# Nanobody substitutions at the interface with a DUF302 domain-containing protein

The target was a DUF302 domain-containing protein from Actinomycetota.

Target sequence: MTSSAEFNVVAHTMNRIDIATGVEFDDFIAAFEKAAPPVDRAAVQEIVERGGSWDEVLAVAETNAPHGLMVYTKIDALPFFSVAGHTTKAVEYLLGNHTIAETMFRHDPKALLYAPLRLLIHADAEGKAVFSMDQPGPAFGSLGITEVAEVGQSLDRKVVNLLRVIGIEAEPAFAR

Starting nanobody, numbered sequentially: EVQLVESGGGLVQAGGSLRLSCVASGIPKLSSVTAWYRQPPGNERDWVATIDGGDTDYADSVKGRFTVSRDNAKNTLYLQMNSLEPEDTATYYCWDLYRGIWGQGTLVTVSS

Structure prediction before any mutation:
């Protein structure tokens, strides 16, 4: 039995946003991780094992993430790259909220290509944090589904709000 | 059944004011992120205002004229619309981000 693959290639615009925060790297990381806590995987797993409801998942996420965004993965680049002689501090994050992602996933599972949000925080030459990400709105908008695009635009506002909590005014960077 | 129910729409003269309400039924509370959208006749749906916890944000076209607010005790989202213009004529929808649901809409007509 044989089959052939079919292909579809979609070109789309992606805005990479770089924000020079002016904040010392370690101070910024501490503030960021306080504002965007790790996802409470154990609490979600307990609900799954018990056969609980999506409303319970929503409640756990609300408690876990007071600003609506959680860290799913953190990759600290410096331990590995220091073996190659680098001293630059850089951390990659996957930042998101599965309860927001579900509202897109119900329309198109390809939303999970852009959720959770990929984020880089690195130190510049003066040791100040630079916050870098692909803008959510255009990324989700590229899927061509109105409801997904609207959630994507809401995620732009959520990231702006998260940064405001940390003391960074970033609304102009997310404006078209 | 979970529903968002908008009310308060109607016919108003230019320069007038109107207050829209959105009440959630079938759930104990609205999500912390709720918003107003509007769809002008024959056009696409446009974002109007969002309330996220205690933080508010507005489309440029309505800043200074519209105020979104929330009464947590009544589980109700409000949109106070002042200095209404004919261009504000639209069906206004309430939206709950975390549940991904929309209300049925309430029509606002602003006459010149």
């Amino acid at each position: 039995m044989t089959s052939s693959a079919e292909f579809n290639v979609v070109a789309h615009t992606m805005n990479r946003i770089d924000i020079a925060t002016g904040v010392e790297f370690d101070d910024f990381i501490a503030a960021f991780e306080k504002a965007a806590p790790p996802v409470d995987r154990a609490a979600v797993q307990e609900i799954v094992e018990r056969g609980g409801s999506w409303d319970e998942v929503l409640a756990v996420a609300e408690t876990n993430a007071p600003h609506g965004l959680m860290v799913y993965t953190k990759i600290d680049a410096l331990p590995f790259f220091s073996v190659a002689g680098h001293t630059t501090k850089a951390v990659e994050y996957l930042l998101g909220n599965h309860t927001i992602a579900e509202t897109m996933f119900r329309h198109d599972p390809k939303a999970l290509l852009y959720a959770p949000l990929r984020l880089l925080i690195h130190a510049d030459a003066e040791g100040k944090a630079v916050f870098s990400m692909d803008q959510p709105g255009p990324a989700f908008g590229s899927l061509g589904i109105t409801e997904v695009a609207e959630v994507g635009q809401s995620l732009d506002r959520k990231v702006v709000n998260l940064l405001r909590v940390i003391g960074i005014e970033a609304e102009p960077a997310f404006a078209r | 059944e979970v529903q968002l129910v908008e009310s308060g729409g109607g016919l108003v003269q230019a320069g007038g004011s109107l207050r829209l309400s959105c009440v959630a039924s079938g759930i104990p509370k609205l999500s912390s992120v709720t918003a107003w959208y509007r769809q002008p006749p024959g056009n696409e749906r446009d974002w109007v205002a969002t309330i996220d916890g205690g933080d508010t944000d507005y489309a440029d076209s309505v800043k200074g004229r519209f105020t979104v607010s929330r009464d947590n005790a009544k589980n109700t989202l409000y949109l106070q619309m002042n200095s209404l213009e004919p261009e504000d004529t639209a069906t206004y929808y309430c939206w709950d981000l975390y549940r991904g649901i929309w209300g049925q809409g309430t029509l606002v007509t602003v006459s010149s």

All structures and effects on binding were computed, and none was tested by experiment.

## The CDR2 edge and the CDR3 loop

The first mutant changed binder Asp57 to Gln in CDR2, where the aspartate lay near the like-charged target Glu171. It ranked better and became the template, the design on which further substitutions were made. Gln57 rested against target Arg157 and hydrogen-bonded to its backbone, so the neutral amide probably exchanged a repulsion for a useful contact.

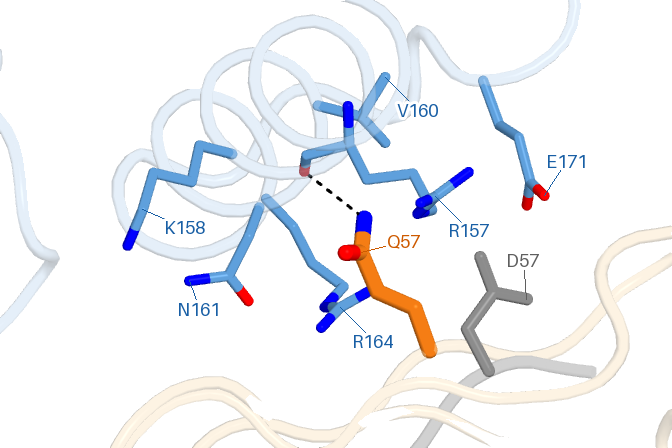
Asp57 to Gln near target Arg157 and Glu171, with the old side chain gray, the new one orange and target residues blue. These views use one predicted model apiece and draw its polar contacts as dashes; some don't hold up in repeat predictions, and the text doesn't count them.

Binder Asp55 to Tyr was then paired with Tyr98 to Glu. Asp55 had hydrogen-bonded to target Asn161, while Tyr98 in CDR3 lay against target Leu58, Thr99, Ile100 and Thr103. The pair ranked far worse and was dropped. No reliable binding pose emerged, possibly because a charged glutamate suited this uncharged patch poorly, although neither substitution was tested alone.

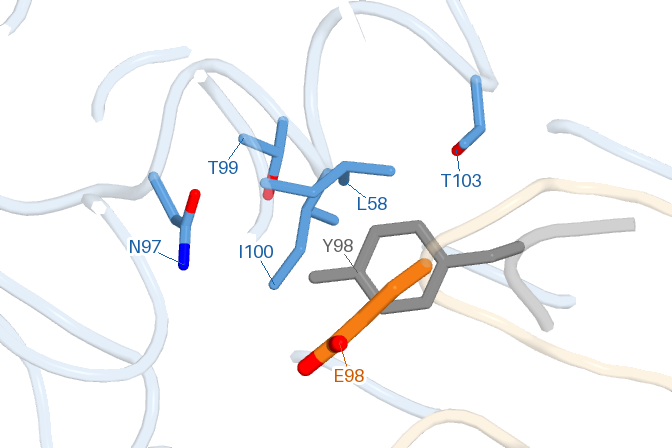
Tyr98 to Glu beside target Leu58, Thr99, Ile100 and Thr103.

In CDR3, Trp95 to Thr accompanied Arg99 to Trp. Trp95 had covered target Glu150, Val151 and Ser154, whereas Arg99 only grazed target Arg106. These substitutions were predicted to destabilize the complex greatly. The binder could not be placed with confidence, and either the lost aromatic surface or the added bulk could have been responsible.

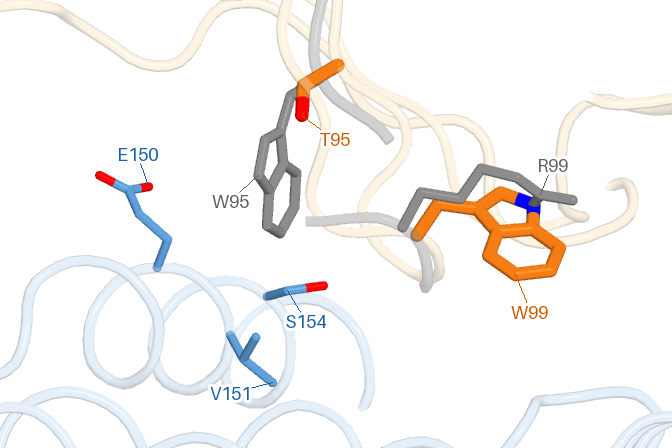
Trp95 to Thr and Arg99 to Trp, overlaid on the template pose, with target Glu150, Val151 and Ser154.

A CDR2 mutant combined Gln57 to Trp with Tyr58 to Asn. Gln57 had bonded to the backbone of target Arg157, and Tyr58 had brushed target Glu171. It ranked worse than the template. Trp57 leaned on target Arg157 and Asn161, and Asn58 made no lasting contact, suggesting that the added packing did not repay what the two original residues provided.

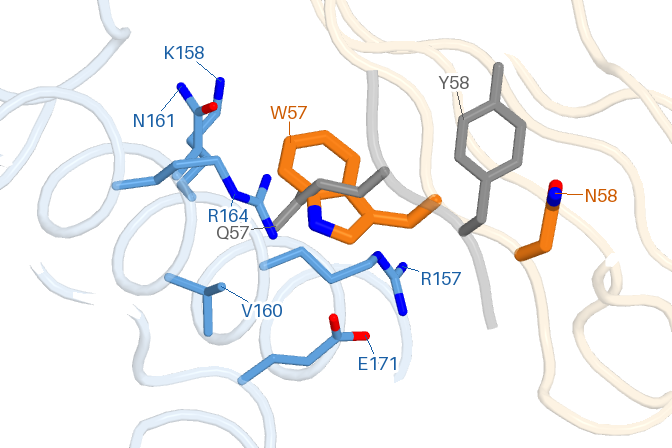
Gln57 to Trp and Tyr58 to Asn near target Arg157, Asn161 and Glu171.

## CDR3 against the target helices

Binder Leu97 to Val shortened a side chain that touched target Val151. This change alone ranked far worse and left the pose uncertain. Valine is also hydrophobic, but its shorter reach and branching next to the backbone may have spoiled the fit.

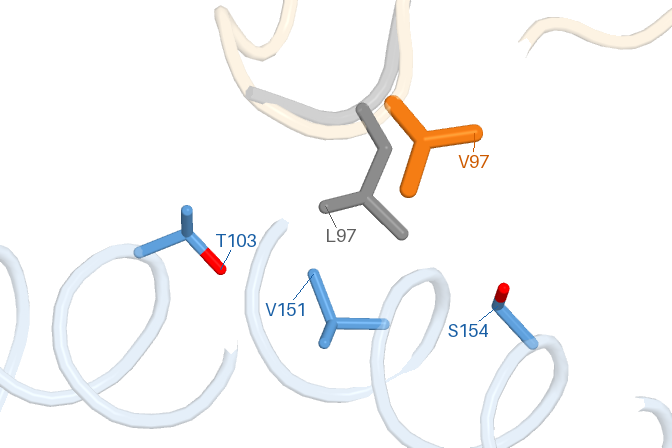
Leu97 to Val, overlaid on the template pose, with target Thr103, Val151 and Ser154.

Binder Gln57 to Asn and Tyr98 to Glu altered the residues contacting target Arg157 and the patch around target Ile100, respectively. The mutant was predicted to destabilize the complex. Asn57 still touched Arg157 but lacked the backbone hydrogen bond, and Glu98 only skimmed the patch. These losses apparently outweighed new salt bridges, including one from binder Arg99 to target Asp55.

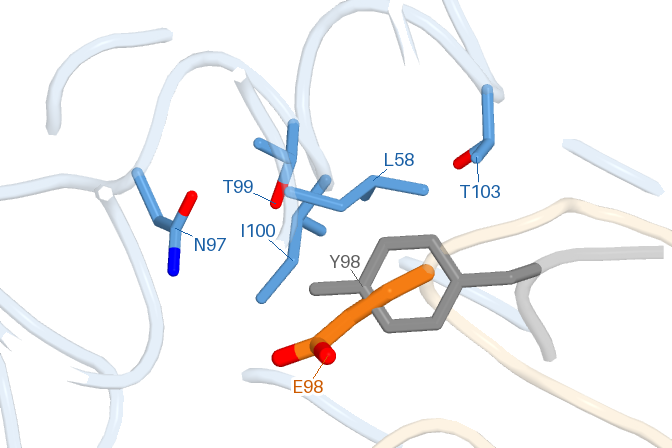
Tyr98 to Glu with target Leu58, Asn97, Thr99, Ile100 and Thr103.

Binder Arg99 to Glu reversed the charge of a residue in marginal contact with target Arg106. The result ranked far worse, with no dependable pose. The template's contacts did not explain this, although repulsion from acidic target residues such as Asp55 was a possibility.

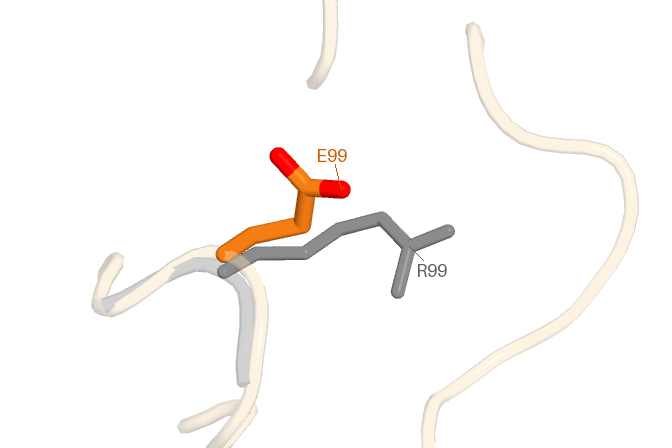
Arg99 to Glu, overlaid on the template pose, with no target residue near enough to draw.

Binder Trp95 to Ser and Tyr98 to Leu replaced the aromatic rings lying around target Val151 and Ile100, respectively. This mutant ranked worse, so the template still carried only Gln57. Leu98 retained contact with target Leu58 and Ile100, but Ser95 found no steady partner. Binder Leu97 and Trp102 also lost their hold on target Val151 and Glu150, pointing to generally thinner packing.

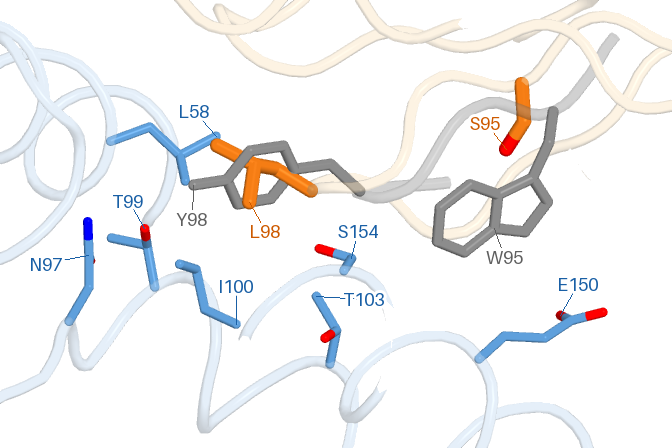
Trp95 to Ser and Tyr98 to Leu with target Leu58, Ile100, Glu150 and Ser154.

## CDR1 and its neighboring loops

Val33 to Thr in CDR1 was combined with Tyr58 to Pro in CDR2. Val33 had lightly touched target Ser154 and Lys158, as Tyr58 had target Glu171. The mutant ranked far better and became the template. Thr33 hydrogen-bonded to target Lys158, while Pro58 had no persistent contact. Binder Leu97 regained target Ile100, and binder Tyr98 shifted from target Leu58 to Glu62, although Gln57 lost its backbone bond. Threonine's hydroxyl adds a polar partner at almost the size of valine, and proline may have stiffened the backbone, but their contributions could not be separated.

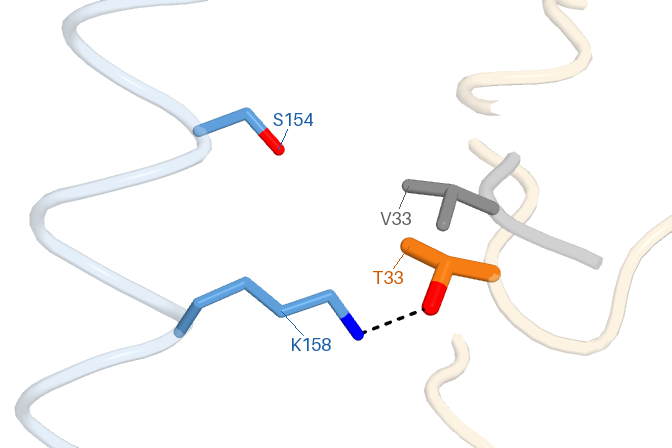
Val33 to Thr beside target Ser154 and Lys158.

Binder Asp55 to Tyr and Tyr98 to Glu were next applied to this template. Here Asp55 scarcely reached target Asn161, and Tyr98 contacted target Glu62, Ile100 and Lys158. The pair was predicted to stabilize the complex and was carried forward. Tyr55 lay against target Asn161 and Arg164, while Glu98 kept the Ile100 contact and formed a salt bridge with Lys158. Binder Lys29 and Arg99 gained salt bridges to target Glu62 and Asp55, respectively. The same pair had ranked far worse earlier. The difference may have been that position 98 now sat beside a positive charge, and binder Asp55 no longer had a hydrogen bond to lose.

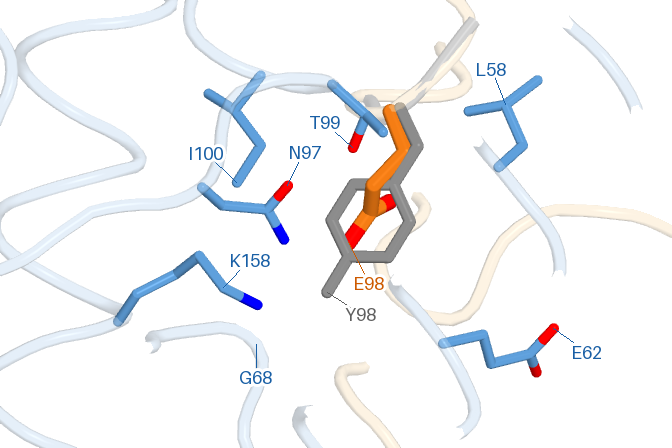
Tyr98 to Glu among target Glu62, Ile100 and Lys158.

Binder Ser32 to Thr added a methyl group to a residue at the fringe of target Glu62. The ranking was essentially unchanged, and the template was retained. Thr32 hydrogen-bonded to Glu62, but such a bond may gain little over the bonds to water that it replaces.

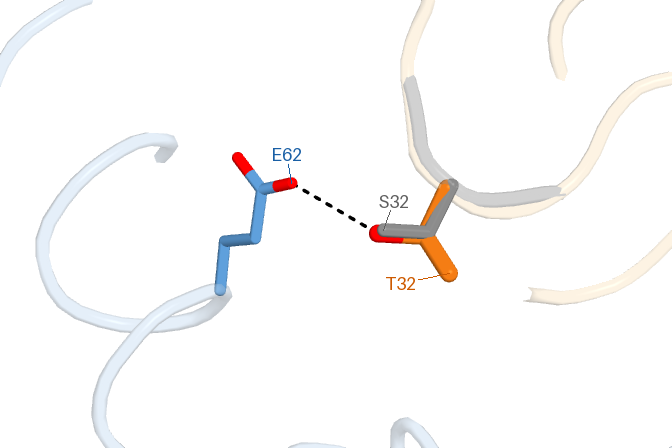
Ser32 to Thr beside target Glu62.

## CDR3 near target Arg106

Thr50 to Gln in CDR2 came with Gly100 to Val in CDR3. Thr50 had grazed target Arg157, and Gly100 had made a backbone hydrogen bond to target Arg106. A large destabilization was predicted. Gln50 hydrogen-bonded to target Ser154 and Arg157, and Val100 pressed on target Thr103 and Arg106. However, binder Leu97 lost target Val151 and Ser154, and the Glu98 salt bridge disappeared. One or both larger side chains probably displaced CDR3 from more valuable contacts.

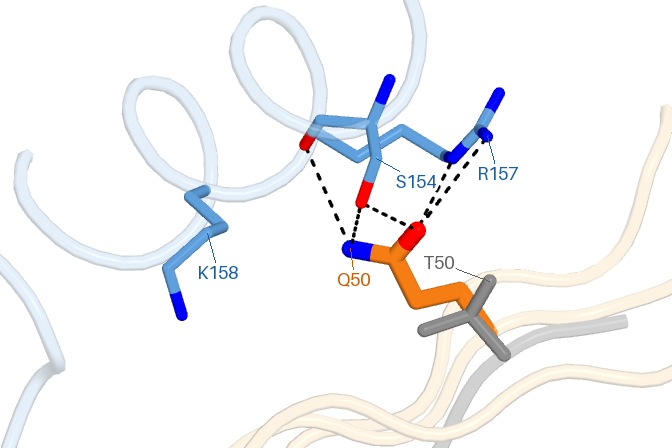
Thr50 to Gln with target Ser154, Arg157 and Lys158.

Binder Leu97 to Ile was joined by Gly100 to Asp. Leu97 had nestled among target Ile100, Val151 and Ser154, with the Gly100 backbone bonded to target Arg106. The mutant ranked far worse, and its placement was unresolved. Altered branching at 97 or the loss of glycine's backbone freedom may have distorted the loop, despite the chance for aspartate to pair with Arg106.

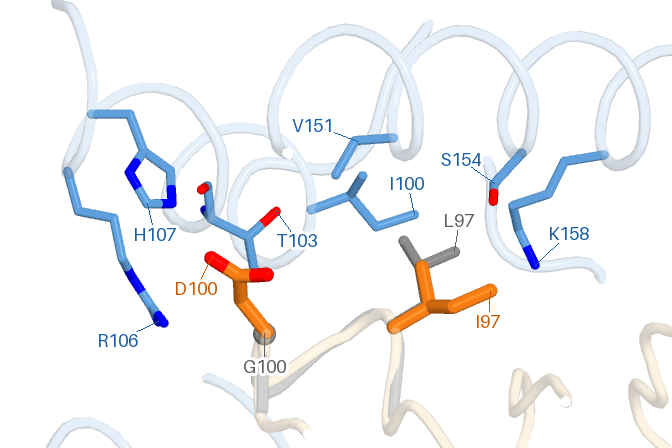
Leu97 to Ile and Gly100 to Asp, overlaid on the template pose, with target Ile100, Arg106, Val151 and Ser154.

Another mutant changed binder Ser32 to Ala and Gly100 to Thr, affecting a faint contact with target Glu62 and the backbone bond to target Arg106. It ranked far below the template. Ala32 remained peripheral, and Thr100 only brushed target Thr103, Arg106 and His107. Binder Leu97 lost target Ser154, and Glu98 again lost its salt bridge. This was consistent with poor tolerance of a side chain at 100, though that position was never varied alone.

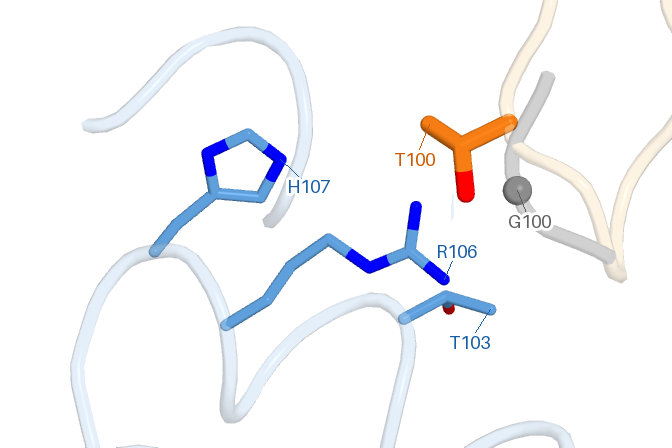
Gly100 to Thr near target Thr103, Arg106 and His107.

Binder Leu97 to Gly and Glu98 to Phe changed neighbors that both touched target Ile100, with Glu98 also paired to target Lys158. Together they were predicted to destabilize the complex severely. No convincing pose was found, plausibly because glycine offers no side chain for packing and phenylalanine cannot form the salt bridge.

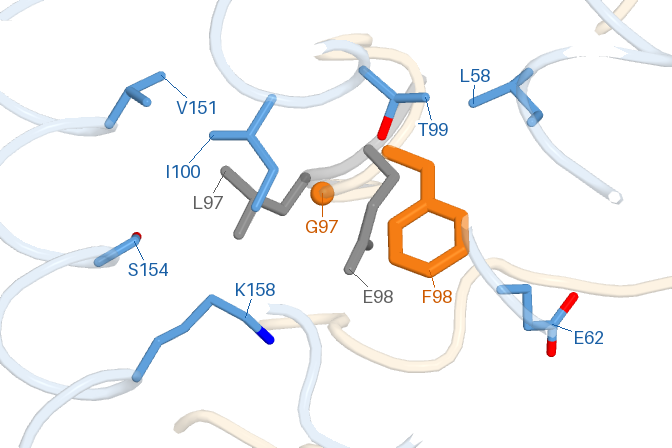
Leu97 to Gly and Glu98 to Phe, overlaid on the template pose, with target Ile100, Val151 and Lys158.

Binder Arg99 to Lys exchanged one basic residue for another. Arg99 had formed a salt bridge with target Asp55, rested on target Leu58 and bonded through its backbone to target Arg106. The mutant ranked far worse and had no well-defined pose. Charge alone therefore seemed insufficient, and arginine's longer reach and flat guanidinium group may have mattered.

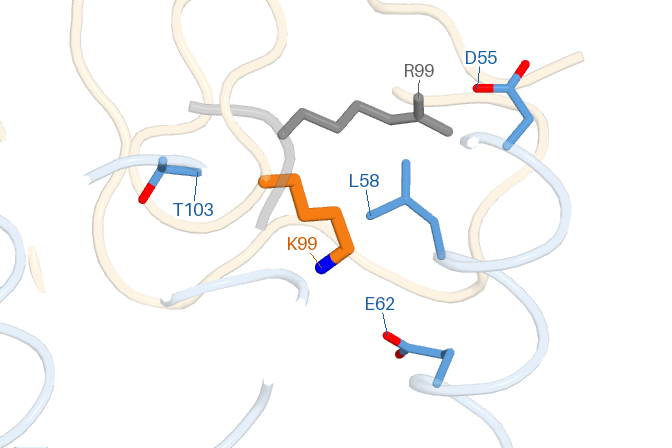
Arg99 to Lys with target Asp55, Leu58, Glu62 and Thr103.

## The interface as a whole

The best design carried Val33 to Thr, Asp55 to Tyr, Asp57 to Gln, Tyr58 to Pro and Tyr98 to Glu. It ranked far better than the starting nanobody, and its interface was predicted with confidence.

Final sequence: EVQLVESGGGLVQAGGSLRLSCVASGIPKLSSTTAWYRQPPGNERDWVATIDGGYTQPADSVKGRFTVSRDNAKNTLYLQMNSLEPEDTATYYCWDLERGIWGQGTLVTVSS

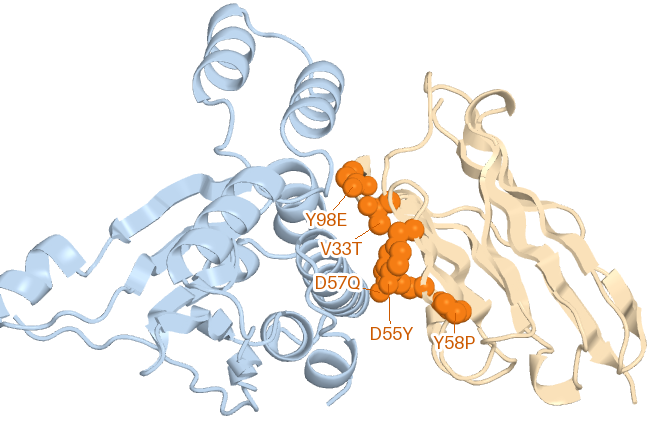
The final complex, with the target pale blue, the binder pale orange and side chains that differ from the start as orange spheres.

The predictions favored a hydrophobic CDR3 center, with binder Trp95 and Leu97 covering the surface formed by target Ile100, Val151 and Ser154. Complementary charges surrounded it: binder Asp52 and Glu98 met target Lys158, while binder Lys29, Arg45 and Arg99 met target Glu62, Glu150 and Asp55, respectively. Framework Tyr37, Trp47 and Trp102 added aromatic packing around target Glu150 and Arg157, though they were never varied.

The preferred binder also had a neutral glutamine at 57, a small hydroxyl side chain at 33 together with Pro58, and an aromatic residue at 55 together with Glu98. That last pair was favored only once Thr33 and Pro58 were present. The predictions argued against shortening Leu97 or replacing Arg99, even with lysine, and, from paired substitutions only, against shrinking Trp95 or adding a side chain at Gly100. New contacts elsewhere were not favored when they came at the cost of CDR3 packing.